# Mutating a two-helix minibinder against a Paenibacillaceae helix-turn-helix protein

A lysine stands out among the largely hydrophobic and acidic residues of the site considered here, on a helix-turn-helix domain-containing protein from Paenibacillaceae. The starting design is a 66-residue minibinder. All structures and binding outcomes are computed predictions rather than measurements.

Target sequence: MGGNMTGEIREGETVGSEKFALLIKHYRRLRNYSLKDLENASGGSVSAGYIHRLESGERNSPSINKILALAKALRIPSAVLVATLLDELDEEERSFSLSEVLIQNSYFLGSGMLSSDAKQSLIRIVEFIDHAEWSLTSKIKEMCQLSEIIDDFKQAVS

Starting binder: MTRREKLEYRYRKIFSSYRAFERVLREYSREHPDGDEDAKAIIELTKEIIKRLAEALKEVQEALNQ

Modelled complex:
Amino acid sequence: MGGNMTGEIREGETVGSEKFALLIKHYRRLRNYSLKDLENASGGSVSAGYIHRLESGERNSPSINKILALAKALRIPSAVLVATLLDELDEEERSFSLSEVLIQNSYFLGSGMLSSDAKQSLIRIVEFIDHAEWSLTSKIKEMCQLSEIIDDFKQAVS
Amino acid sequence: MTRREKLEYRYRKIFSSYRAFERVLREYSREHPDGDEDAKAIIELTKEIIKRLAEALKEVQEALNQ
Repeated sequence: MGGNMTGEIREGETVGSEKFALLIKHYRRLRNYSLKDLENASGGSVSAGYIHRLESGERNSPSINKILALAKALRIPSAVLVATLLDELDEEERSFSLSEVLIQNSYFLGSGMLSSDAKQSLIRIVEFIDHAEWSLTSKIKEMCQLSEIIDDFKQAVS
Repeated sequence: MTRREKLEYRYRKIFSSYRAFERVLREYSREHPDGDEDAKAIIELTKEIIKRLAEALKEVQEALNQ
């Protein structure tokens, strides 16, 4: 039940939290702070429980005031913070076609870069899963179809 | 999305964030007019963030002009 709280508070005064949470955890470990140490360093502005839920992904969309309090307490450089916030804004504030993102960028998987064929196979897997009925009567046939698409992907990345 | 559409979207989102931090700076400064060292540190951090967001807006605008 946690984590599905209101998303309605946030637009102009909050940002998405995934990359910010990773940044907070990174700097907390760098400063050798417990969750309670960070609460204390924030002057109590941000509770240890809130920090825990933020780092675990159970809480998102921290307010600007909480972002500032945590960044100050952890002494995060403003350049690093802004870069992280801009990345969050892109991910939170707009939707991208997954195929556009995969095609337009280079990614590594294991020991090698994803080829165009591997990217196409990955897109087909995700689109198949998205459009599958996945009912009791359709599931077995769909699993067989999916396995064939997975074979294509494994061939492309071999 | 086209390159231009991506840049325009990015500009709008950075501008929205710029304005939100500017409003927070105004409100926070009003609430802490003779603030202690912690309040001063928050105000300075917020000013730095606003400055960097303004620089990012300028960079996107320059990319749009290409």

On the binder's first helix, I14, F21 and V24 cover target I64, L68, L85 and L86. Binder R10 forms a salt bridge with target D90, and binder Y9 and K13 lie against target E93. On the second helix, D38 pairs with the lysine, target K72, while binder L45 sits among target L68, A71, K72 and S78. Binder E48 and R52 hydrogen-bond to target S78.

Every mutation is in the binder, and each mutant is built on the incumbent, the best design so far.

## A20→E + L45→Y + E48→R

Compared with the starting design, this mutant shows a predicted loss of affinity. Binder E20 rests on target I64, and Y45 reaches target L81 and hydrogen-bonds to the backbone of target I76. However, R48 gives up the hydrogen bond to target S78, the pose shifts, and binder D38 and A41 leave target K72. These losses plausibly outweigh the gains.

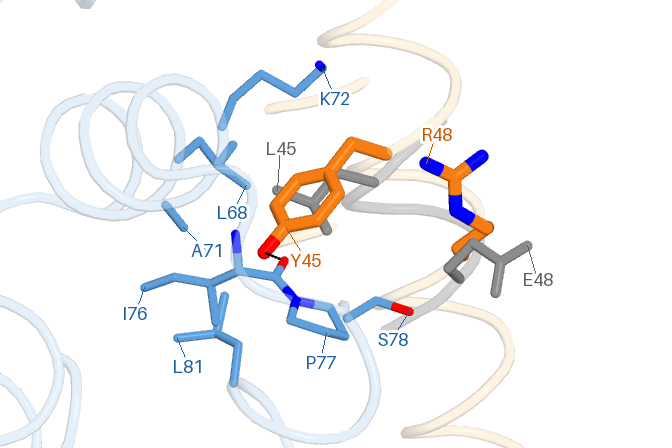
L45→Y and E48→R near target K72, I76, S78 and L81, with old side chains gray, new ones orange and target residues blue. Here and below, any dashes link polar atoms that lie close in one sampled model; the description keeps to bonds found in a majority of the models.

## R23→Y + E48→S + I49→W + R52→V

If tested, this mutant should come out far behind the incumbent. No reliable pose emerges. The side chains that hydrogen-bond to target S78 are replaced, and tryptophan may crowd target L81 and V82, but the effects cannot be separated.

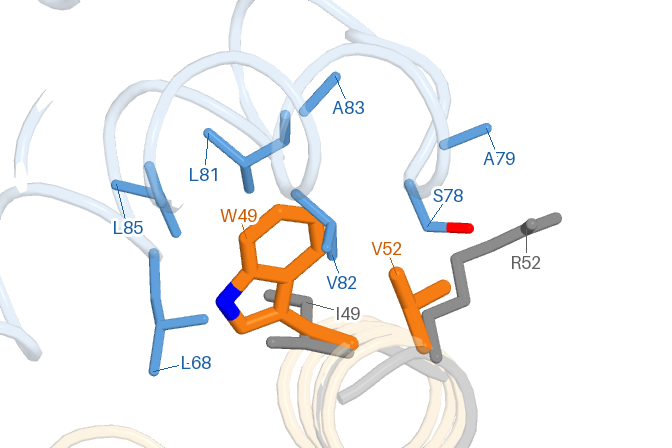
I49→W and R52→V, laid onto the earlier pose beside target S78, L81 and V82.

## Y9→R

Once Y9→R is introduced, the predicted interaction strengthens, and this mutant becomes the incumbent. Whereas tyrosine lies against target E93, arginine only brushes target E91. The pose shifts, bringing binder K13 onto target L89. A positive charge may suit this acidic stretch, although R9 forms no salt bridge.

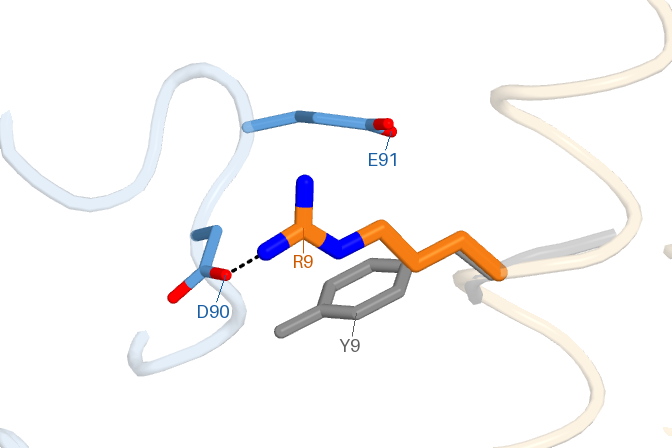
Y9→R near target D90 and E91, with the old binder laid onto the new pose.

## R10→Y

Relative to the incumbent, R10→Y is expected to bind far worse. The mutant cannot be placed with confidence. Binder R10 only grazes target L86 and L89 in the incumbent, so its contacts do not explain so large a drop.

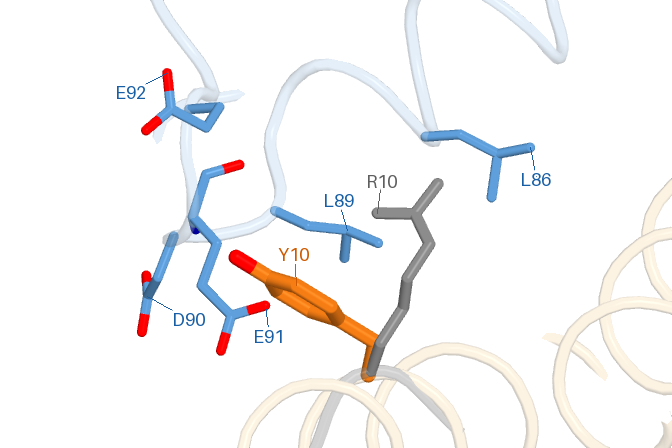
R10→Y, laid onto the earlier pose near target L86, L89 and D90.

## K6→R + Y28→Q + L45→D

This combination reads as a large loss for predicted binding. Of the pocket that leucine fills, D45 keeps only a glancing contact with target S78. Binder I42 and T46 also lose target L68, and binder E48 loses its hydrogen bond. A carboxylate in a mostly nonpolar pocket is the likeliest cause, though it is not isolated.

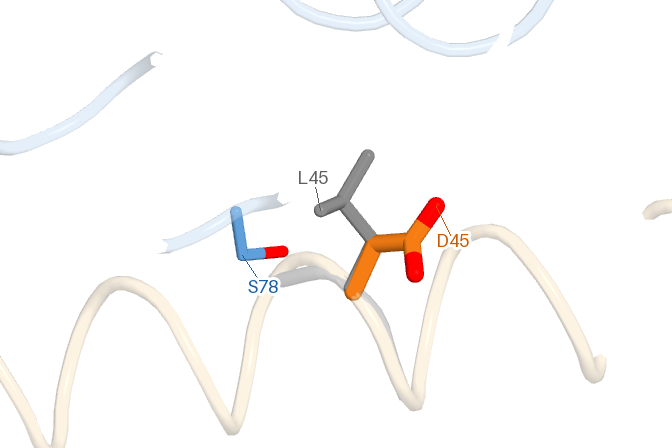
L45→D beside target S78, with the old binder laid onto the new pose.

## I42→V + E48→Y + R52→I

Against the incumbent, this binder shows a steep loss of computed affinity. It has no dependable pose. Valine shortens a side chain resting on target L68 and K72, while the other mutations may dismantle the hydrogen bonding around target S78.

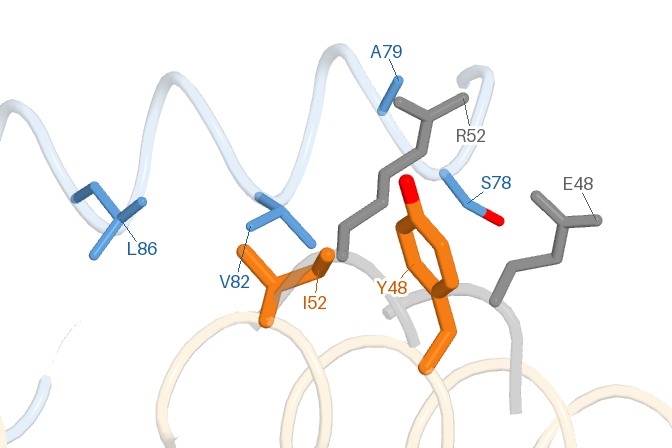
E48→Y and R52→I near target S78, A79, V82 and L86.

## R10→S + S16→M + I42→M + L53→I

In a test, this mutant should fall far behind the incumbent. Its placement is uncertain. Of the residues replaced, only I42 is firmly engaged, against target L68 and K72. Flexible methionine may fit there less well, but any of the mutations could contribute.

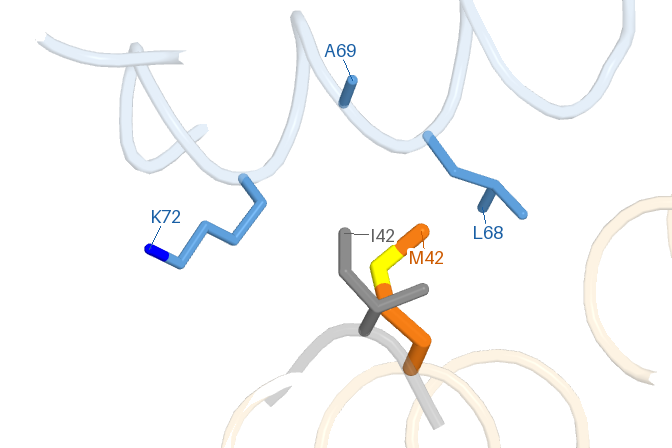
I42→M, laid onto the earlier pose beside target L68, A69 and K72.

## R9→V + K13→E + D38→E + L53→V

With these mutations, the modelled interaction weakens sharply. Position 13 loosens from target L89, and E38, despite keeping its charge, loses the salt bridge to target K72. Removing positive charge at position 9 and reversing it at 13 may also be unfavorable near the target's acidic stretch.

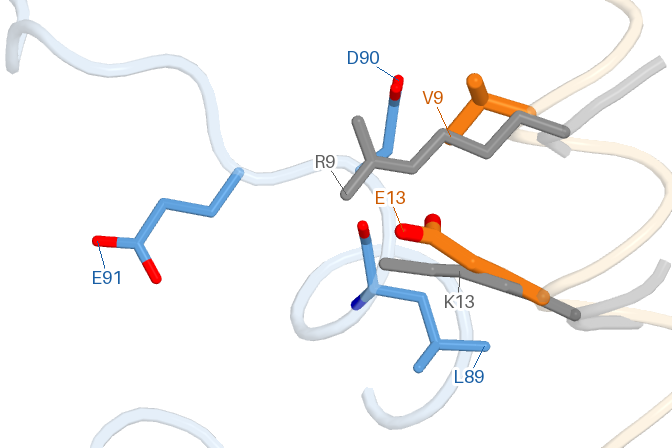
K13→E and R9→V near target L89, D90 and E91.

## R9→Y + E44→F + R52→E

This mutant is predicted to bind worse than the incumbent. The restored Y9 lies against target E93 and F96, while F44 finds no lasting partner. The pose shifts, and neither binder E48 nor E52 hydrogen-bonds to target S78. Undoing the favorable Y9→R plausibly contributes.

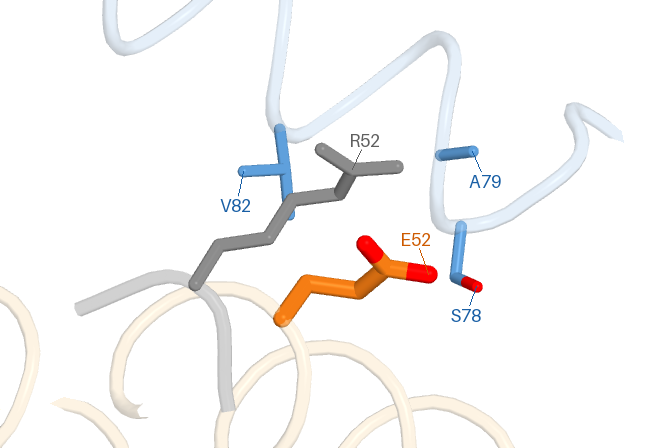
R52→E beside target S78, A79 and V82.

## I14→E + V24→Y + D38→Q

The prediction here is a heavy loss for binding. No trustworthy pose is found, and each mutation is suspect. E14 puts charge where isoleucine meets target L86, Y24 adds bulk against target I64, and neutral Q38 cannot form a salt bridge with target K72.

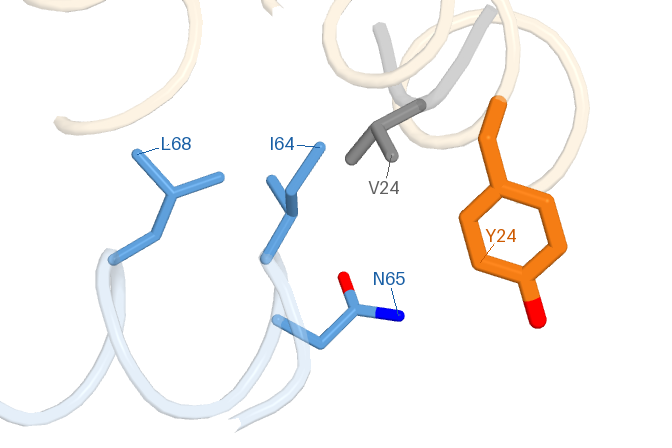
V24→Y, laid onto the earlier pose near target I64, N65 and L68.

## R9→Y + R10→I + R23→D + L45→V

In comparison to the incumbent, this binder shows much lower predicted affinity. Its pose is unresolved. The first helix loses considerable positive charge, and valine may underfill the pocket between target L68 and S78.

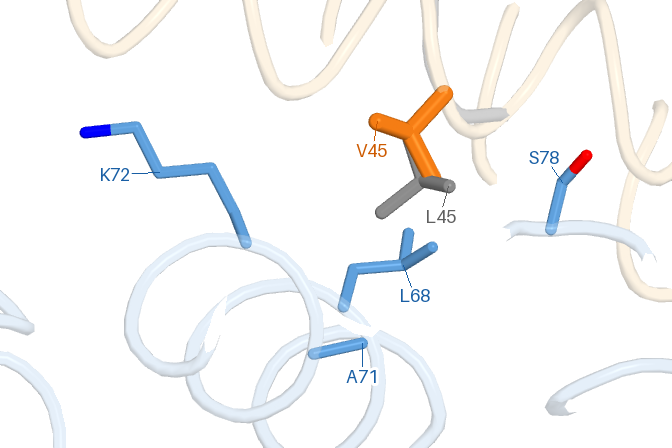
L45→V, laid onto the earlier pose among target L68, A71, K72 and S78.

## K6→R + S16→K + E44→Q + R52→H

If tested, this mutant should come out level with the incumbent, which is retained. Histidine preserves arginine's hydrogen bond to target S78 and its packing against target S78, A79 and V82. Binder R6 approaches the like-charged target R94, while K16 and Q44 stay out of contact.

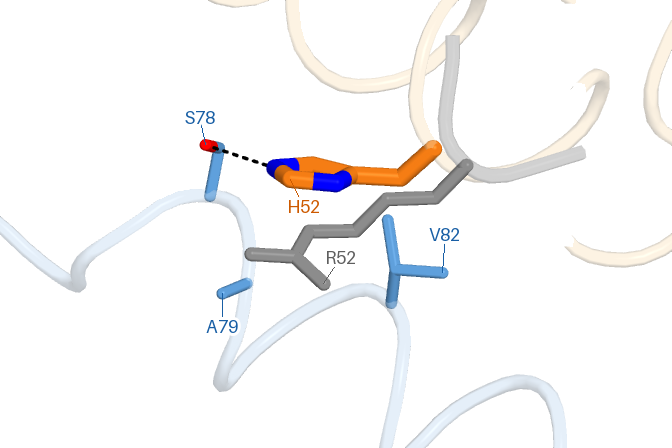
R52→H beside target S78, A79 and V82.

## R52→E

With R52→E alone, the predicted interaction persists essentially unaltered, and the mutation is not kept. Glutamate retains arginine's contacts and adds a hydrogen bond to the backbone of target A79. Charge therefore seems unimportant here, and the earlier loss with R9→Y + E44→F + R52→E probably involves the accompanying mutations.

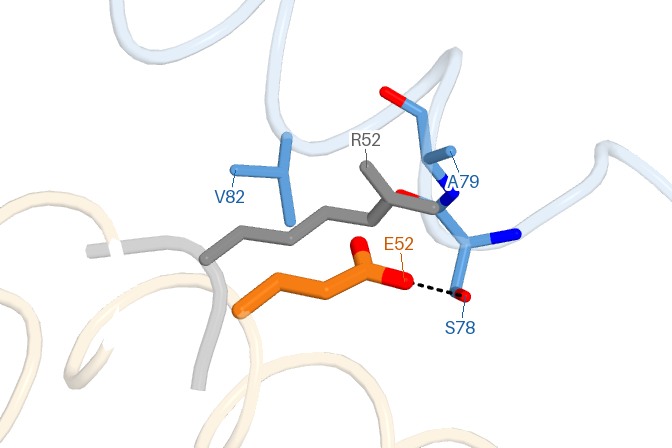
R52→E with target S78, A79 and V82.

## R23→K

R23→K is expected to bind about as well as the incumbent and is not carried forward. Neither side chain holds a steady contact with the target. Binder A20 newly meets target E13, without evident benefit.

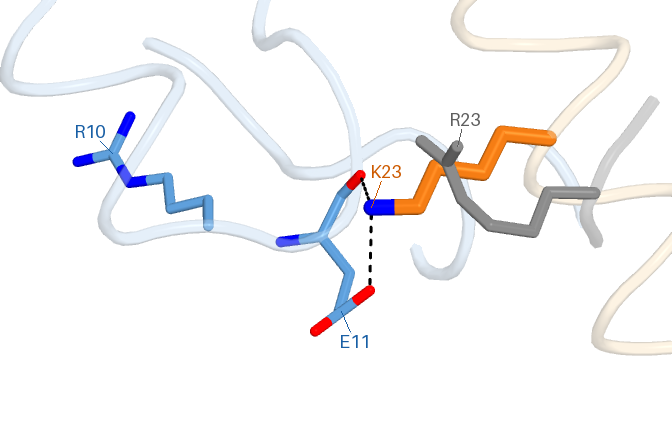
R23→K with target R10 and E11.

## K6→R + I49→V + E59→N + V60→T

This combination is a gain for predicted binding and becomes the incumbent. The smaller V49 keeps target V82 but releases target L81. Binder R6 just reaches target E93, and positions 59 and 60 remain off the interface. These contacts do not explain the gain, and no single mutation can be credited.

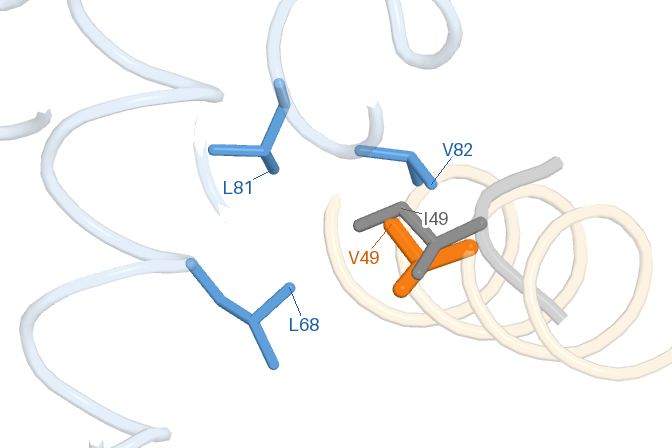
I49→V near target L68, L81 and V82.

## R10→K + D38→Y + I42→E

Compared with the new incumbent, this mutant shows a large loss of modelled affinity. K10 preserves the salt bridge that R10 now makes with target D90. Y38 still touches target K72 but cannot pair with its charge, and E42 trades target K72 for the nonpolar target L68. The lost salt bridge and a poorly solvated carboxylate are both plausible costs.

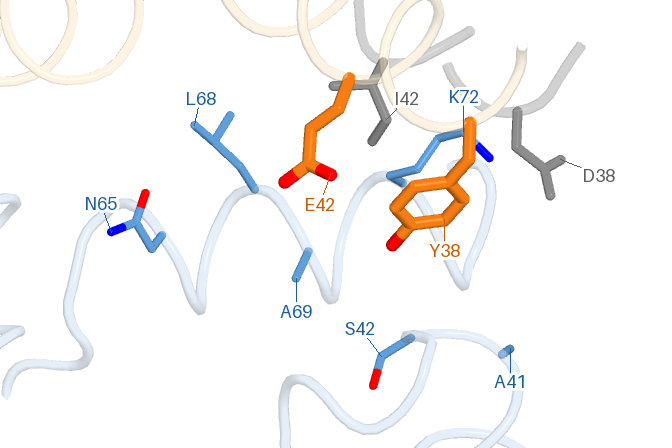
D38→Y and I42→E near target N65, L68 and K72.

## R10→Y + S17→Y + E62→A

If tested, this mutant should come out ahead of the incumbent, which it replaces. Y10 exchanges the salt bridge for packing against target L89 and D90. Where serine has no steady partner, Y17 reaches target V15, L85 and L89, while A62 stays clear of the target. The added hydrophobic contact may explain the gain, although S17→Y is not isolated. Since R10→Y alone fares so poorly in an earlier design, its effect appears to depend on context.

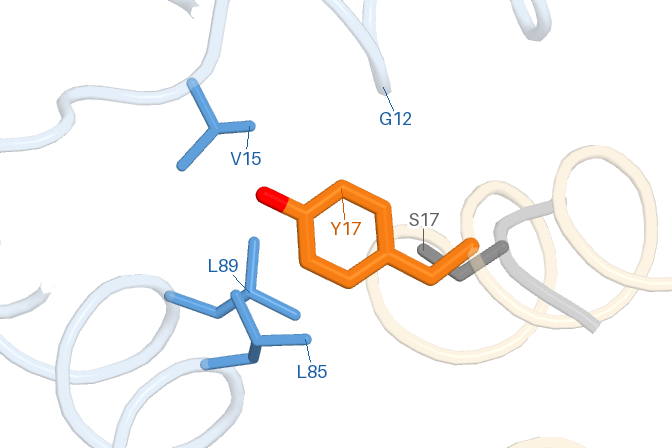
S17→Y among target G12, V15, L85 and L89.

## Y17→H

Once Y17→H is introduced, the computed interaction is about unchanged, and tyrosine stays. Histidine keeps target L89 but loses target V15 and L85, suggesting that those outer contacts are dispensable.

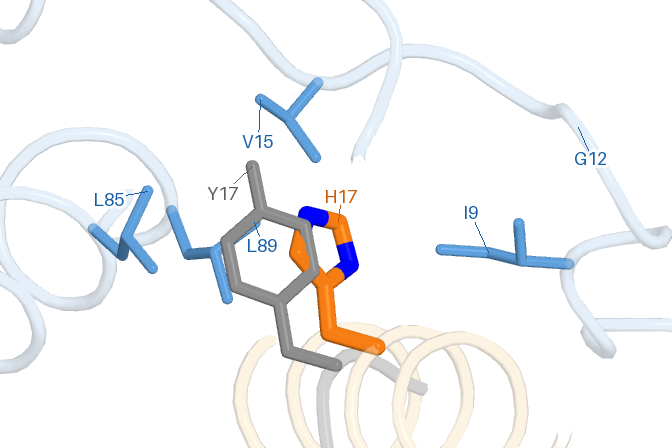
Y17→H near target V15, L85 and L89.

## The resulting design and the target's preferences

The best design carries K6→R + Y9→R + R10→Y + S17→Y + I49→V + E59→N + V60→T + E62→A. It is predicted to bind far better than the start, with a confidently modelled interface.

Final binder: MTRRERLERYYRKIFSYYRAFERVLREYSREHPDGDEDAKAIIELTKEVIKRLAEALKNTQAALNQ

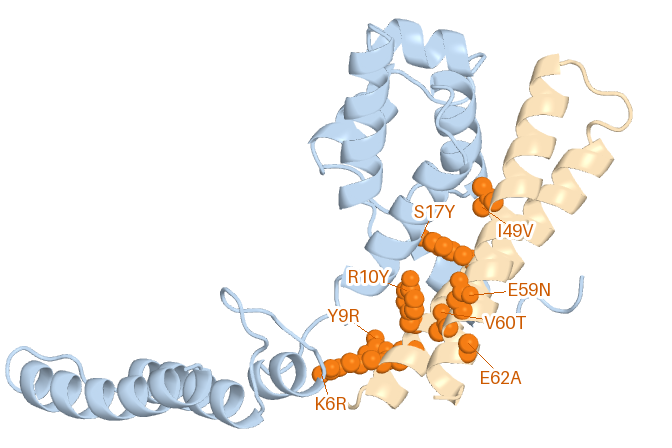
The final complex, with the target pale blue, the binder pale orange and side chains that differ from the start as orange spheres.

The predictions favor a hydrophobic binder face, with I14, F21, V24, I42, L45 and V49 set against the target's helical surface from I64 to L86. At its margins, they favor aspartate at binder position 38 for target K72, and glutamate at 48 for target S78. Position 52 accepts arginine, histidine or glutamate, each able to pack and hydrogen-bond there.

On the first helix, they favor arginine over tyrosine at 9, and a tyrosine or histidine ring at 17 against target L89. Tyrosine at 10 is supported only in the later designs, which also carry that ring.

The changes to avoid are inferred mostly from combined mutations: acidic residues at binder positions 13, 14, 42 or 45, other replacements of L45, large aromatics at 24 or 49, and anything that breaks the salt bridge to target K72 or the hydrogen bonds to target S78.